A minibinder against a Nocardioides pyridoxamine 5'-phosphate oxidase family protein

The starting design is a 70-residue, three-helix minibinder set against a pyridoxamine 5'-phosphate oxidase family protein from Nocardioides. All structures and binding outcomes here are computed, and none has been measured.

Target sequence: MDPEQDVDTHPDRSPRRLTDLAPDDCWALLEGAVVGRVAWCGPDGPHVVPVNLAVSQRQVWFRTAAYSPLLGHCRAGAPVAIEADHLDVAHRSGWSVVVTGTAEAVDGAEVPEAARLLDTWAPGSRSGHVRVLAHLVTGRRLTQPTPRLPTTEENP

Starting binder sequence: SDYEKILKLVRELIKEVRKLLKEYEKTKDKEIAKEAIEKTIYAISLPFDDDELFKKLRKFYRKLSKIDNQ

This is the structural model for those sequences.
Amino acid sequence: MDPEQDVDTHPDRSPRRLTDLAPDDCWALLEGAVVGRVAWCGPDGPHVVPVNLAVSQRQVWFRTAAYSPLLGHCRAGAPVAIEADHLDVAHRSGWSVVVTGTAEAVDGAEVPEAARLLDTWAPGSRSGHVRVLAHLVTGRRLTQPTPRLPTTEENP
Amino acid sequence: SDYEKILKLVRELIKEVRKLLKEYEKTKDKEIAKEAIEKTIYAISLPFDDDELFKKLRKFYRKLSKIDNQ
Repeated sequence: MDPEQDVDTHPDRSPRRLTDLAPDDCWALLEGAVVGRVAWCGPDGPHVVPVNLAVSQRQVWFRTAAYSPLLGHCRAGAPVAIEADHLDVAHRSGWSVVVTGTAEAVDGAEVPEAARLLDTWAPGSRSGHVRVLAHLVTGRRLTQPTPRLPTTEENP
Repeated sequence: SDYEKILKLVRELIKEVRKLLKEYEKTKDKEIAKEAIEKTIYAISLPFDDDELFKKLRKFYRKLSKIDNQ
């Protein structure tokens, strides 16, 4: 806790720098993410649900219940989007990544170790494995502007 | 400043990842490579926007991802 920040009740409202992420940055951030969202279009319109994610070989994997409507959609090989983010409200900073692609259900031995070991937080069996074959990966980062470089100082 | 502390941490993580990569080349111990990729991902996730540091981290990530897939 910084005592100087304790006396200032208003966060820094200076404009943030918005930067597009390179594809490798997006994949690194996705690989480090634990939770994301999968979005798809159903007959009633758009749907979105949270999922635990794993990344293997530039594919996004998640698990879902065997008889869920989401798994049925994925067995049809339909378009989906995956979103993951980390946002720091106090510093008005963070990042987001979106993958658009085609989902497919995968059974048995074709499931990579990272997806097999994926820890799902929700209770109940999550025996359905889905991989998302990415068509497009995009992402953005919000940061404070880079301050001036520190003064040159000798190593101790 | 908090931003300068973040940049210092990123530079330290880069040094640590380089050291781990050298050790991996000697030992071929995949646990060392796993530690290196985790530190690389953590550094990429920090709130900074320095192009030269991101270039170094991307290089590390590409190399380490190939090792992890073996």

The binder's second and third helices lie against a target helix that displays acidic Asp24, Asp25 and Glu31 around Trp27, Ala28 and Leu29. The loop joining them reaches the target's Arg17 and Arg141, while the first helix meets its Thr146 and Pro147. Each trial mutates the best binder so far, called the reference, which is initially this design.

Trial 1 makes Leu46→Phe in the binder's loop, where the leucine backbone hydrogen-bonds to the target's Arg141. Predicted binding is far weaker, and no reliable pose emerges. A backbone bond needs no particular side chain, so the ring may instead disturb the loop's shape.

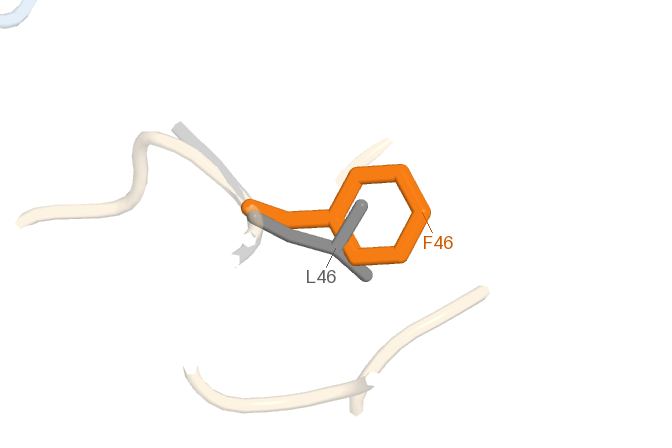
Leu46→Phe laid onto the reference pose, with the old side chain gray and the new one orange; target residues, blue in the close-ups, are too distant to appear. Throughout, dashed lines are the polar contacts of just the one model drawn; the text goes by what most predictions agree on, which may be fewer bonds.

Trial 2 combines Pro47→Ala and Asp49→Ser in the same loop. The proline grazes the target's Ser93 and Thr143, and the aspartate forms a salt bridge with its Arg17. The variant is predicted to bind much more weakly and cannot be placed with confidence. Lost loop rigidity, lost charge pairing or both could be responsible.

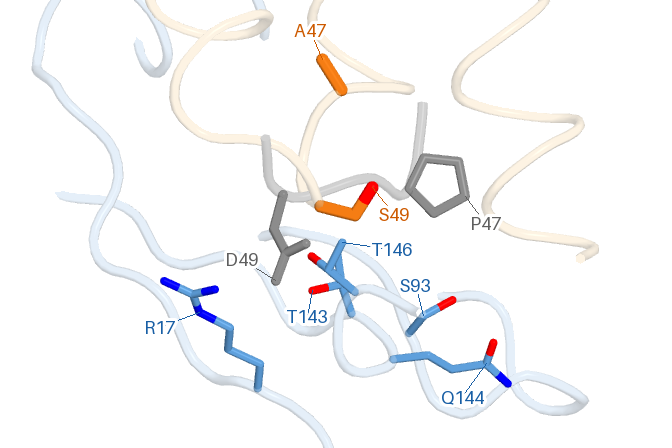
Pro47→Ala and Asp49→Ser laid onto the reference pose, near target Arg17, Ser93 and Thr143.

Trial 3 pairs Ile37→Val in helix 2 with Tyr61→Asp in helix 3. The isoleucine only brushes the target's Glu31, whereas the tyrosine rests on target Trp27, Ala28 and Glu31, hydrogen-bonding to the Trp27 backbone and to Glu31. Predicted binding is much weaker, with no dependable pose. Trading that ring for a negative charge beside Glu31 is the likelier cause, though it is not tested alone.

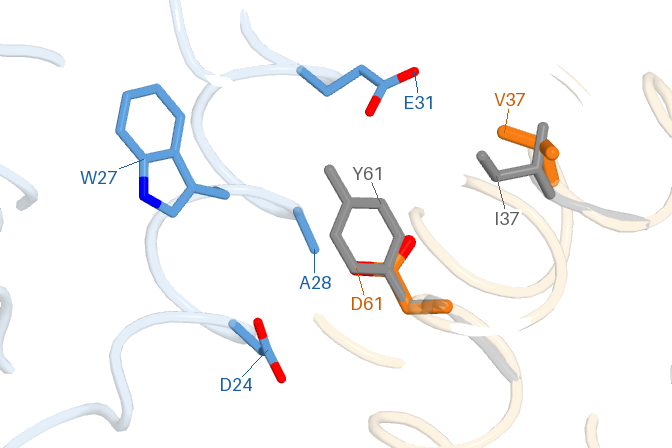
Ile37→Val and Tyr61→Asp laid onto the reference pose, by target Trp27, Ala28 and Glu31.

In trial 4, Ile41→Thr replaces a helix 2 side chain lying against the target's Ala28 and Glu31. This binder is predicted to bind far more weakly, and its placement is uncertain. Threonine is shorter and more polar, and probably covers the alanine poorly.

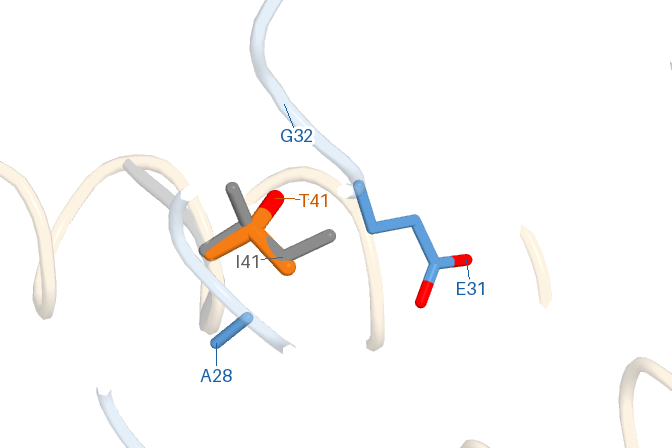
Ile41→Thr laid onto the reference pose, facing target Ala28, Glu31 and Gly32.

Trial 5 brings Phe48→Tyr in the loop and Asn69→Asp near the C-terminus. The phenylalanine lightly touches the target's Arg141 and Thr143, and the asparagine its Gln57. Predicted binding is much stronger, and this becomes the reference. Tyr48 remains a glancing contact, Asp69 settles against Gln57, and the binder's Leu46 loses its backbone bond to Arg141. These shifts hardly explain so large a gain, and neither mutation can claim it alone.

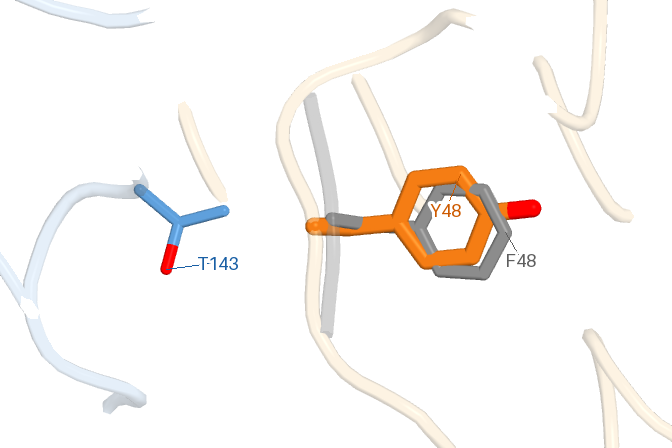
Phe48→Tyr beside target Thr143.

Trial 6 makes Ile44→Lys and Pro47→Trp. In helix 2, Ile44 contacts the target's Asp25 and Leu29, and its backbone hydrogen-bonds to target Arg141; Pro47 sits on target Ser93. The pair is predicted to bind much more weakly, without a credible pose. Lysine may suit the nonpolar contact poorly, and tryptophan may crowd or loosen the loop.

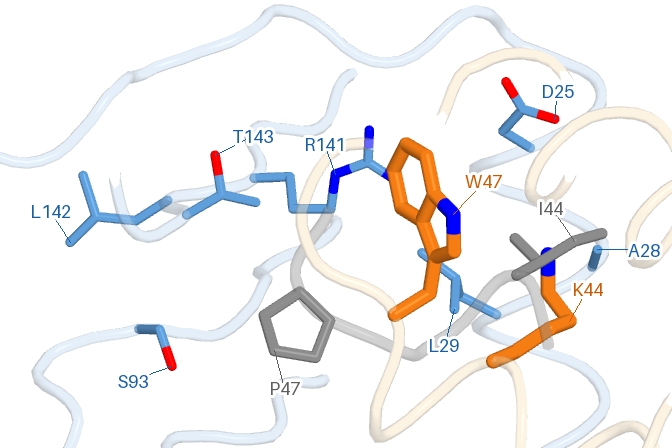
Ile44→Lys and Pro47→Trp with target Asp25, Leu29, Ser93 and Arg141.

Trial 7 alters helix 3 with Arg62→Glu and Asp68→Pro. The arginine forms a salt bridge with the target's Asp24, while the aspartate lies near the like-charged target Glu31. Predicted binding is far weaker, and the model finds no convincing arrangement. Glutamate would repel Asp24, and proline could distort the helix end.

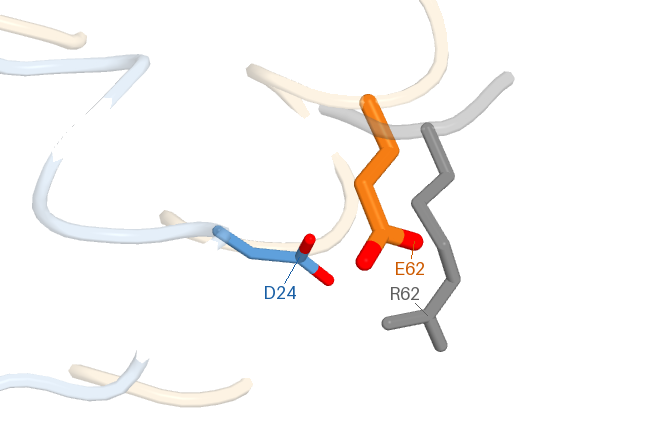
Arg62→Glu opposite target Asp24.

Trial 8 makes Glu4→Ile in helix 1, where the glutamate just reaches the target's Pro150. Predicted binding is essentially unchanged, so the reference stands. Ile4 grazes target Pro147 and the binder's Asp2 gains a hydrogen bond to target His91, but these peripheral contacts seem to matter little.

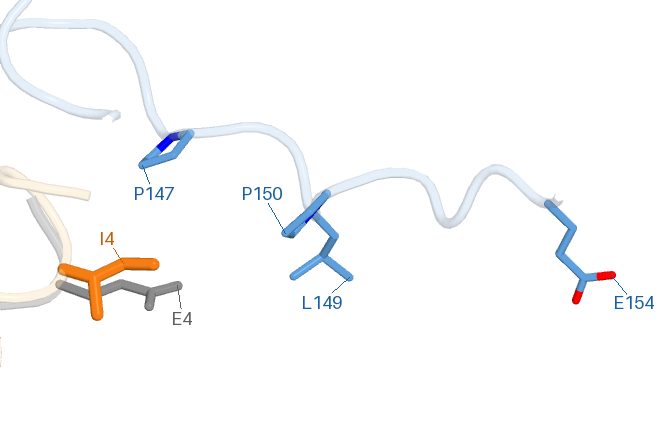
Glu4→Ile near target Pro147 and Pro150.

Trial 9 combines Asp2→Glu and Phe54→Gln. The aspartate skims the target's His91 and Gln144, and the phenylalanine, in helix 3, leans on its Arg141. The variant is predicted to bind more tightly and takes over as the reference. Glu2 only brushes Gln144, and Gln54 scarcely reaches Arg141. A polar residue might suit this charged neighborhood, but the contacts neither explain the gain nor apportion it.

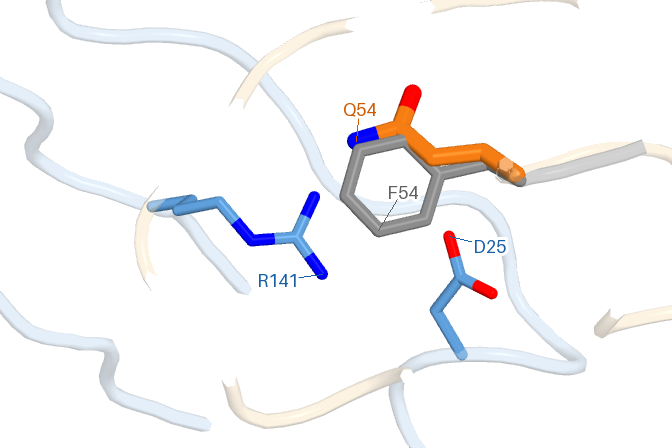
Phe54→Gln near target Asp25 and Arg141.

Trial 10 makes Ile37→Lys, replacing a side chain in marginal contact with the target's Glu31. Predicted binding is stronger, and the lysine is carried forward in the new reference. It forms a salt bridge with Glu31, the likely source of the gain: a long, positive side chain can engage a carboxylate that isoleucine cannot.

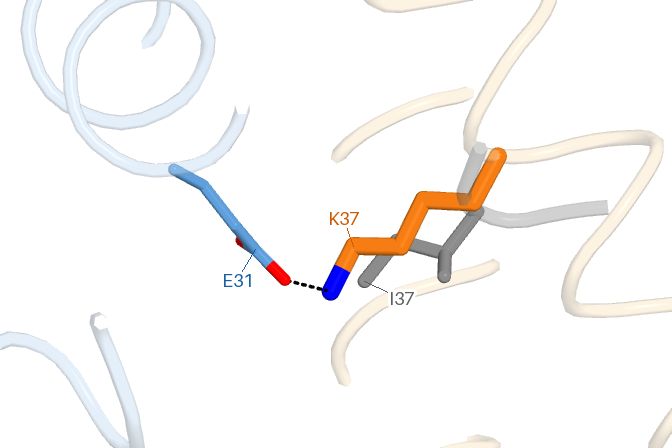
Ile37→Lys beside target Glu31.

In trial 11, Ile44→Trp changes a residue now nestled against the target's Asp25, Ala28 and Leu29, its backbone still bonded to target Arg141. The result is predicted to bind far more weakly and has no trustworthy pose. Together with the lysine variant, this suggests a snug site for a compact nonpolar side chain.

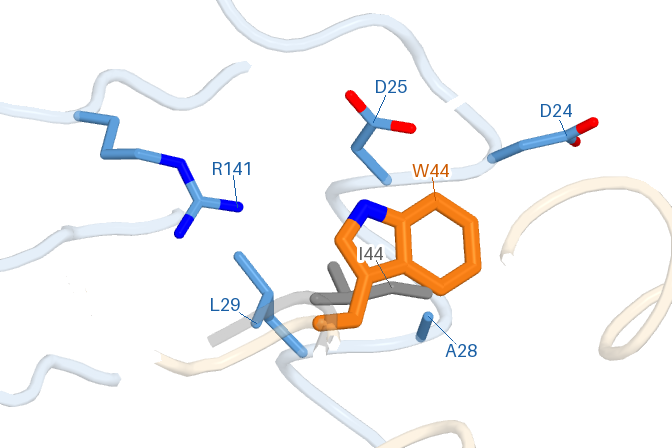
Ile44→Trp among target Asp25, Ala28, Leu29 and Arg141.

Trial 12 makes Leu46→Ile, where leucine now only grazes the target's Arg141. Predicted binding is weaker. Isoleucine makes the same faint contact, so the interface offers no explanation. As with phenylalanine, the cost may lie in how the side chain fits the binder's own loop.

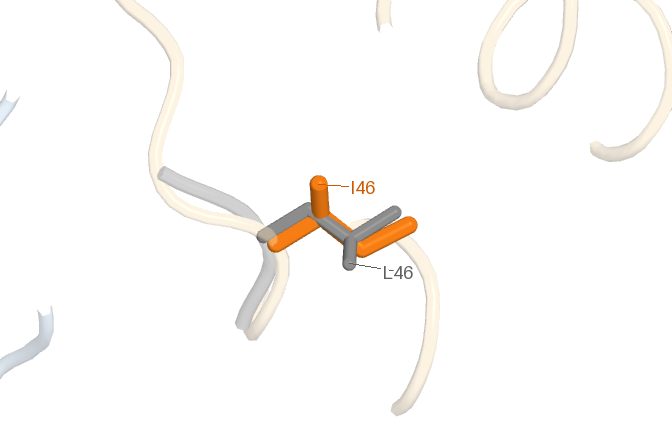
Leu46→Ile, with no target residue near enough to draw.

Trial 13 pairs Tyr3→Phe with Ser45→Pro. The tyrosine lies on the target's Gln144, Thr146 and Pro147, while the serine, at the end of helix 2, skims its Leu29 and Trp95. This variant is predicted to bind much more weakly. Phe3 loses Gln144, and Pro45 presses on Leu29. The binder's loop gains backbone bonds to target Arg141 and Thr146, but its Ile41, Ile44 and Arg62 lose packing against target Ala28, Asp25 and Asp24, respectively. Proline may shift the helix, although the missing hydroxyl could also contribute.

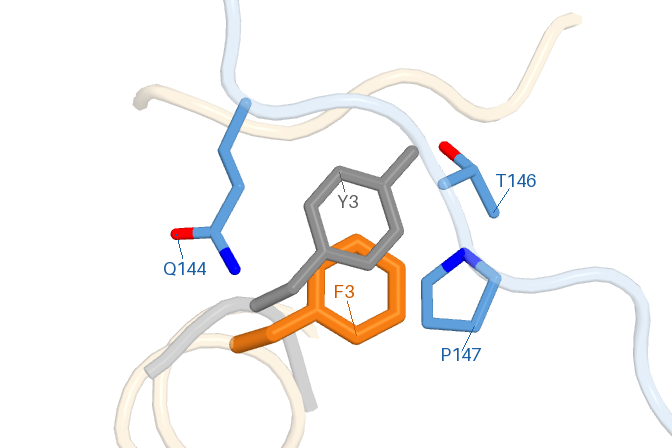
Tyr3→Phe against target Gln144, Thr146 and Pro147.

Trial 14 makes Ile41→Lys and Glu52→Ser. Ile41 covers the target's Ala28 and Glu31, while Glu52, in helix 3, has no lasting target contact. Predicted binding is weaker. Lys41 keeps Ala28 and forms a salt bridge with Glu31, and Ser52 stays clear of the target. With the binder's Lys37 already available to Glu31, another positive charge may not repay the loss of isoleucine's shape, though Ser52 could share the cost.

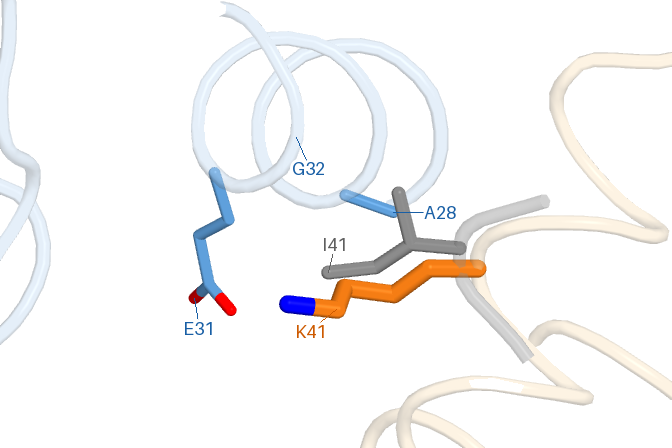
Ile41→Lys by target Ala28, Glu31 and Gly32.

Trial 15 combines Ile41→Val, at that same contact with target Ala28 and Glu31, and Ser45→Glu, where serine lightly meets target Leu29 and Trp95. The pair is predicted to bind far more weakly, with no secure placement. Valine may leave a gap, and glutamate may be too large and charged for its nonpolar neighbors.

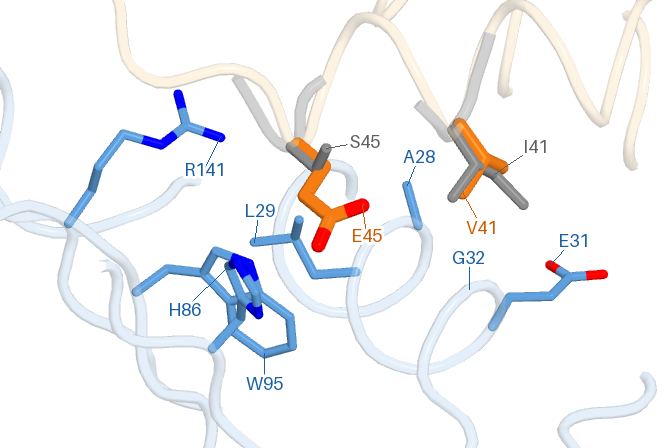
Ile41→Val and Ser45→Glu with target Ala28, Leu29, Glu31 and Trp95.

Trial 16 makes Ile41→Ser and Tyr61→Leu. Both original residues rest on the target's Ala28, and the tyrosine also lies on target Trp27 and hydrogen-bonds to its backbone and to target Glu31. Predicted binding is much weaker, and no reliable pose is found. Serine offers little nonpolar surface and leucine cannot make those bonds, so either could account for the loss.

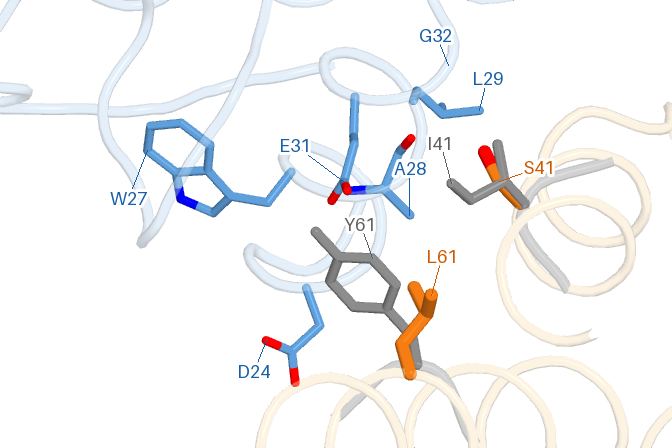
Ile41→Ser and Tyr61→Leu laid onto the reference pose, near target Trp27, Ala28 and Glu31.

Trial 17 pairs Leu7→Gln with Asp49→Ser. The leucine, in helix 1, makes no persistent target contact, and the aspartate rests against the target's Arg17. The variant is predicted to bind more weakly. Ser49 hydrogen-bonds to Arg17, while Gln7 remains out of contact. Serine may be a poorer partner for arginine, or glutamine may unsettle the binder's own packing.

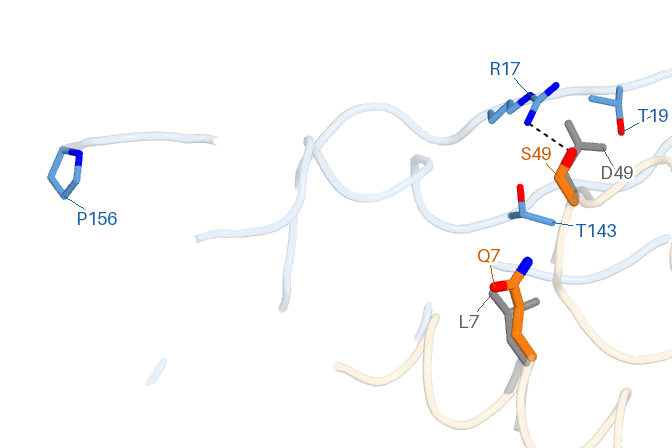
Leu7→Gln and Asp49→Ser, with target Arg17, Thr19 and Thr143.

The best design is the reference from trial 10, carrying Asp2→Glu, Ile37→Lys, Phe48→Tyr, Phe54→Gln and Asn69→Asp. It has a confidently modelled interface and is predicted to bind much more tightly than the starting design.

Final binder sequence: SEYEKILKLVRELIKEVRKLLKEYEKTKDKEIAKEAKEKTIYAISLPYDDDELQKKLRKFYRKLSKIDDQ

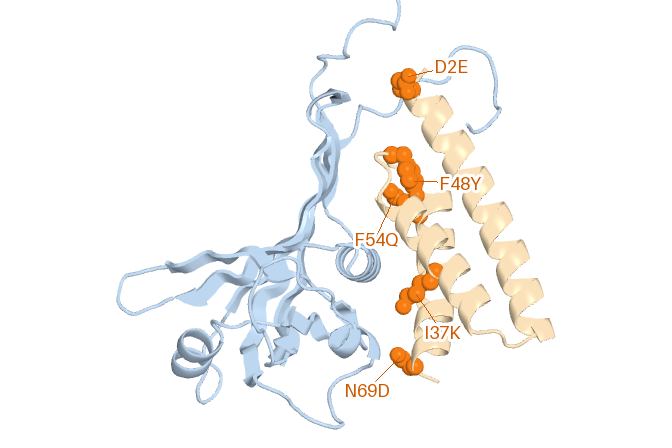
The final complex, with the target pale blue, the binder pale orange and the mutated side chains as orange spheres.

Against this target, the predictions favor a nonpolar center flanked by positive charge. The binder's Ile41 and Ile44 cover the target's Ala28 and Leu29, with the Ile44 backbone bonded to target Arg141. Tyr61 supplies a ring and hydrogen bonds at target Trp27 and Glu31. Around them, binder Lys37, Arg58 and Arg62 pair with target Glu31, Asp25 and Asp24, respectively, although only the lysine's benefit is tested in isolation. At the edges, binder Tyr3 lies on target Gln144, Thr146 and Pro147, binder Pro47 on target Ser93, and binder Asp49 on target Arg17.

The predictions also favor keeping the binder's Leu46 and retaining Tyr48 with Asp69 and Glu2 with Gln54, pairs whose benefit the contacts leave unexplained. They argue against a smaller, polar residue at binder position 41 or a bulky one at 44. Less certainly, since these come in combination, they disfavor acids at 61 or 62, proline or glutamate at 45, and replacing Pro47. An extra salt bridge or hydrogen bond does not by itself ensure stronger predicted binding, particularly when the central packing is disturbed.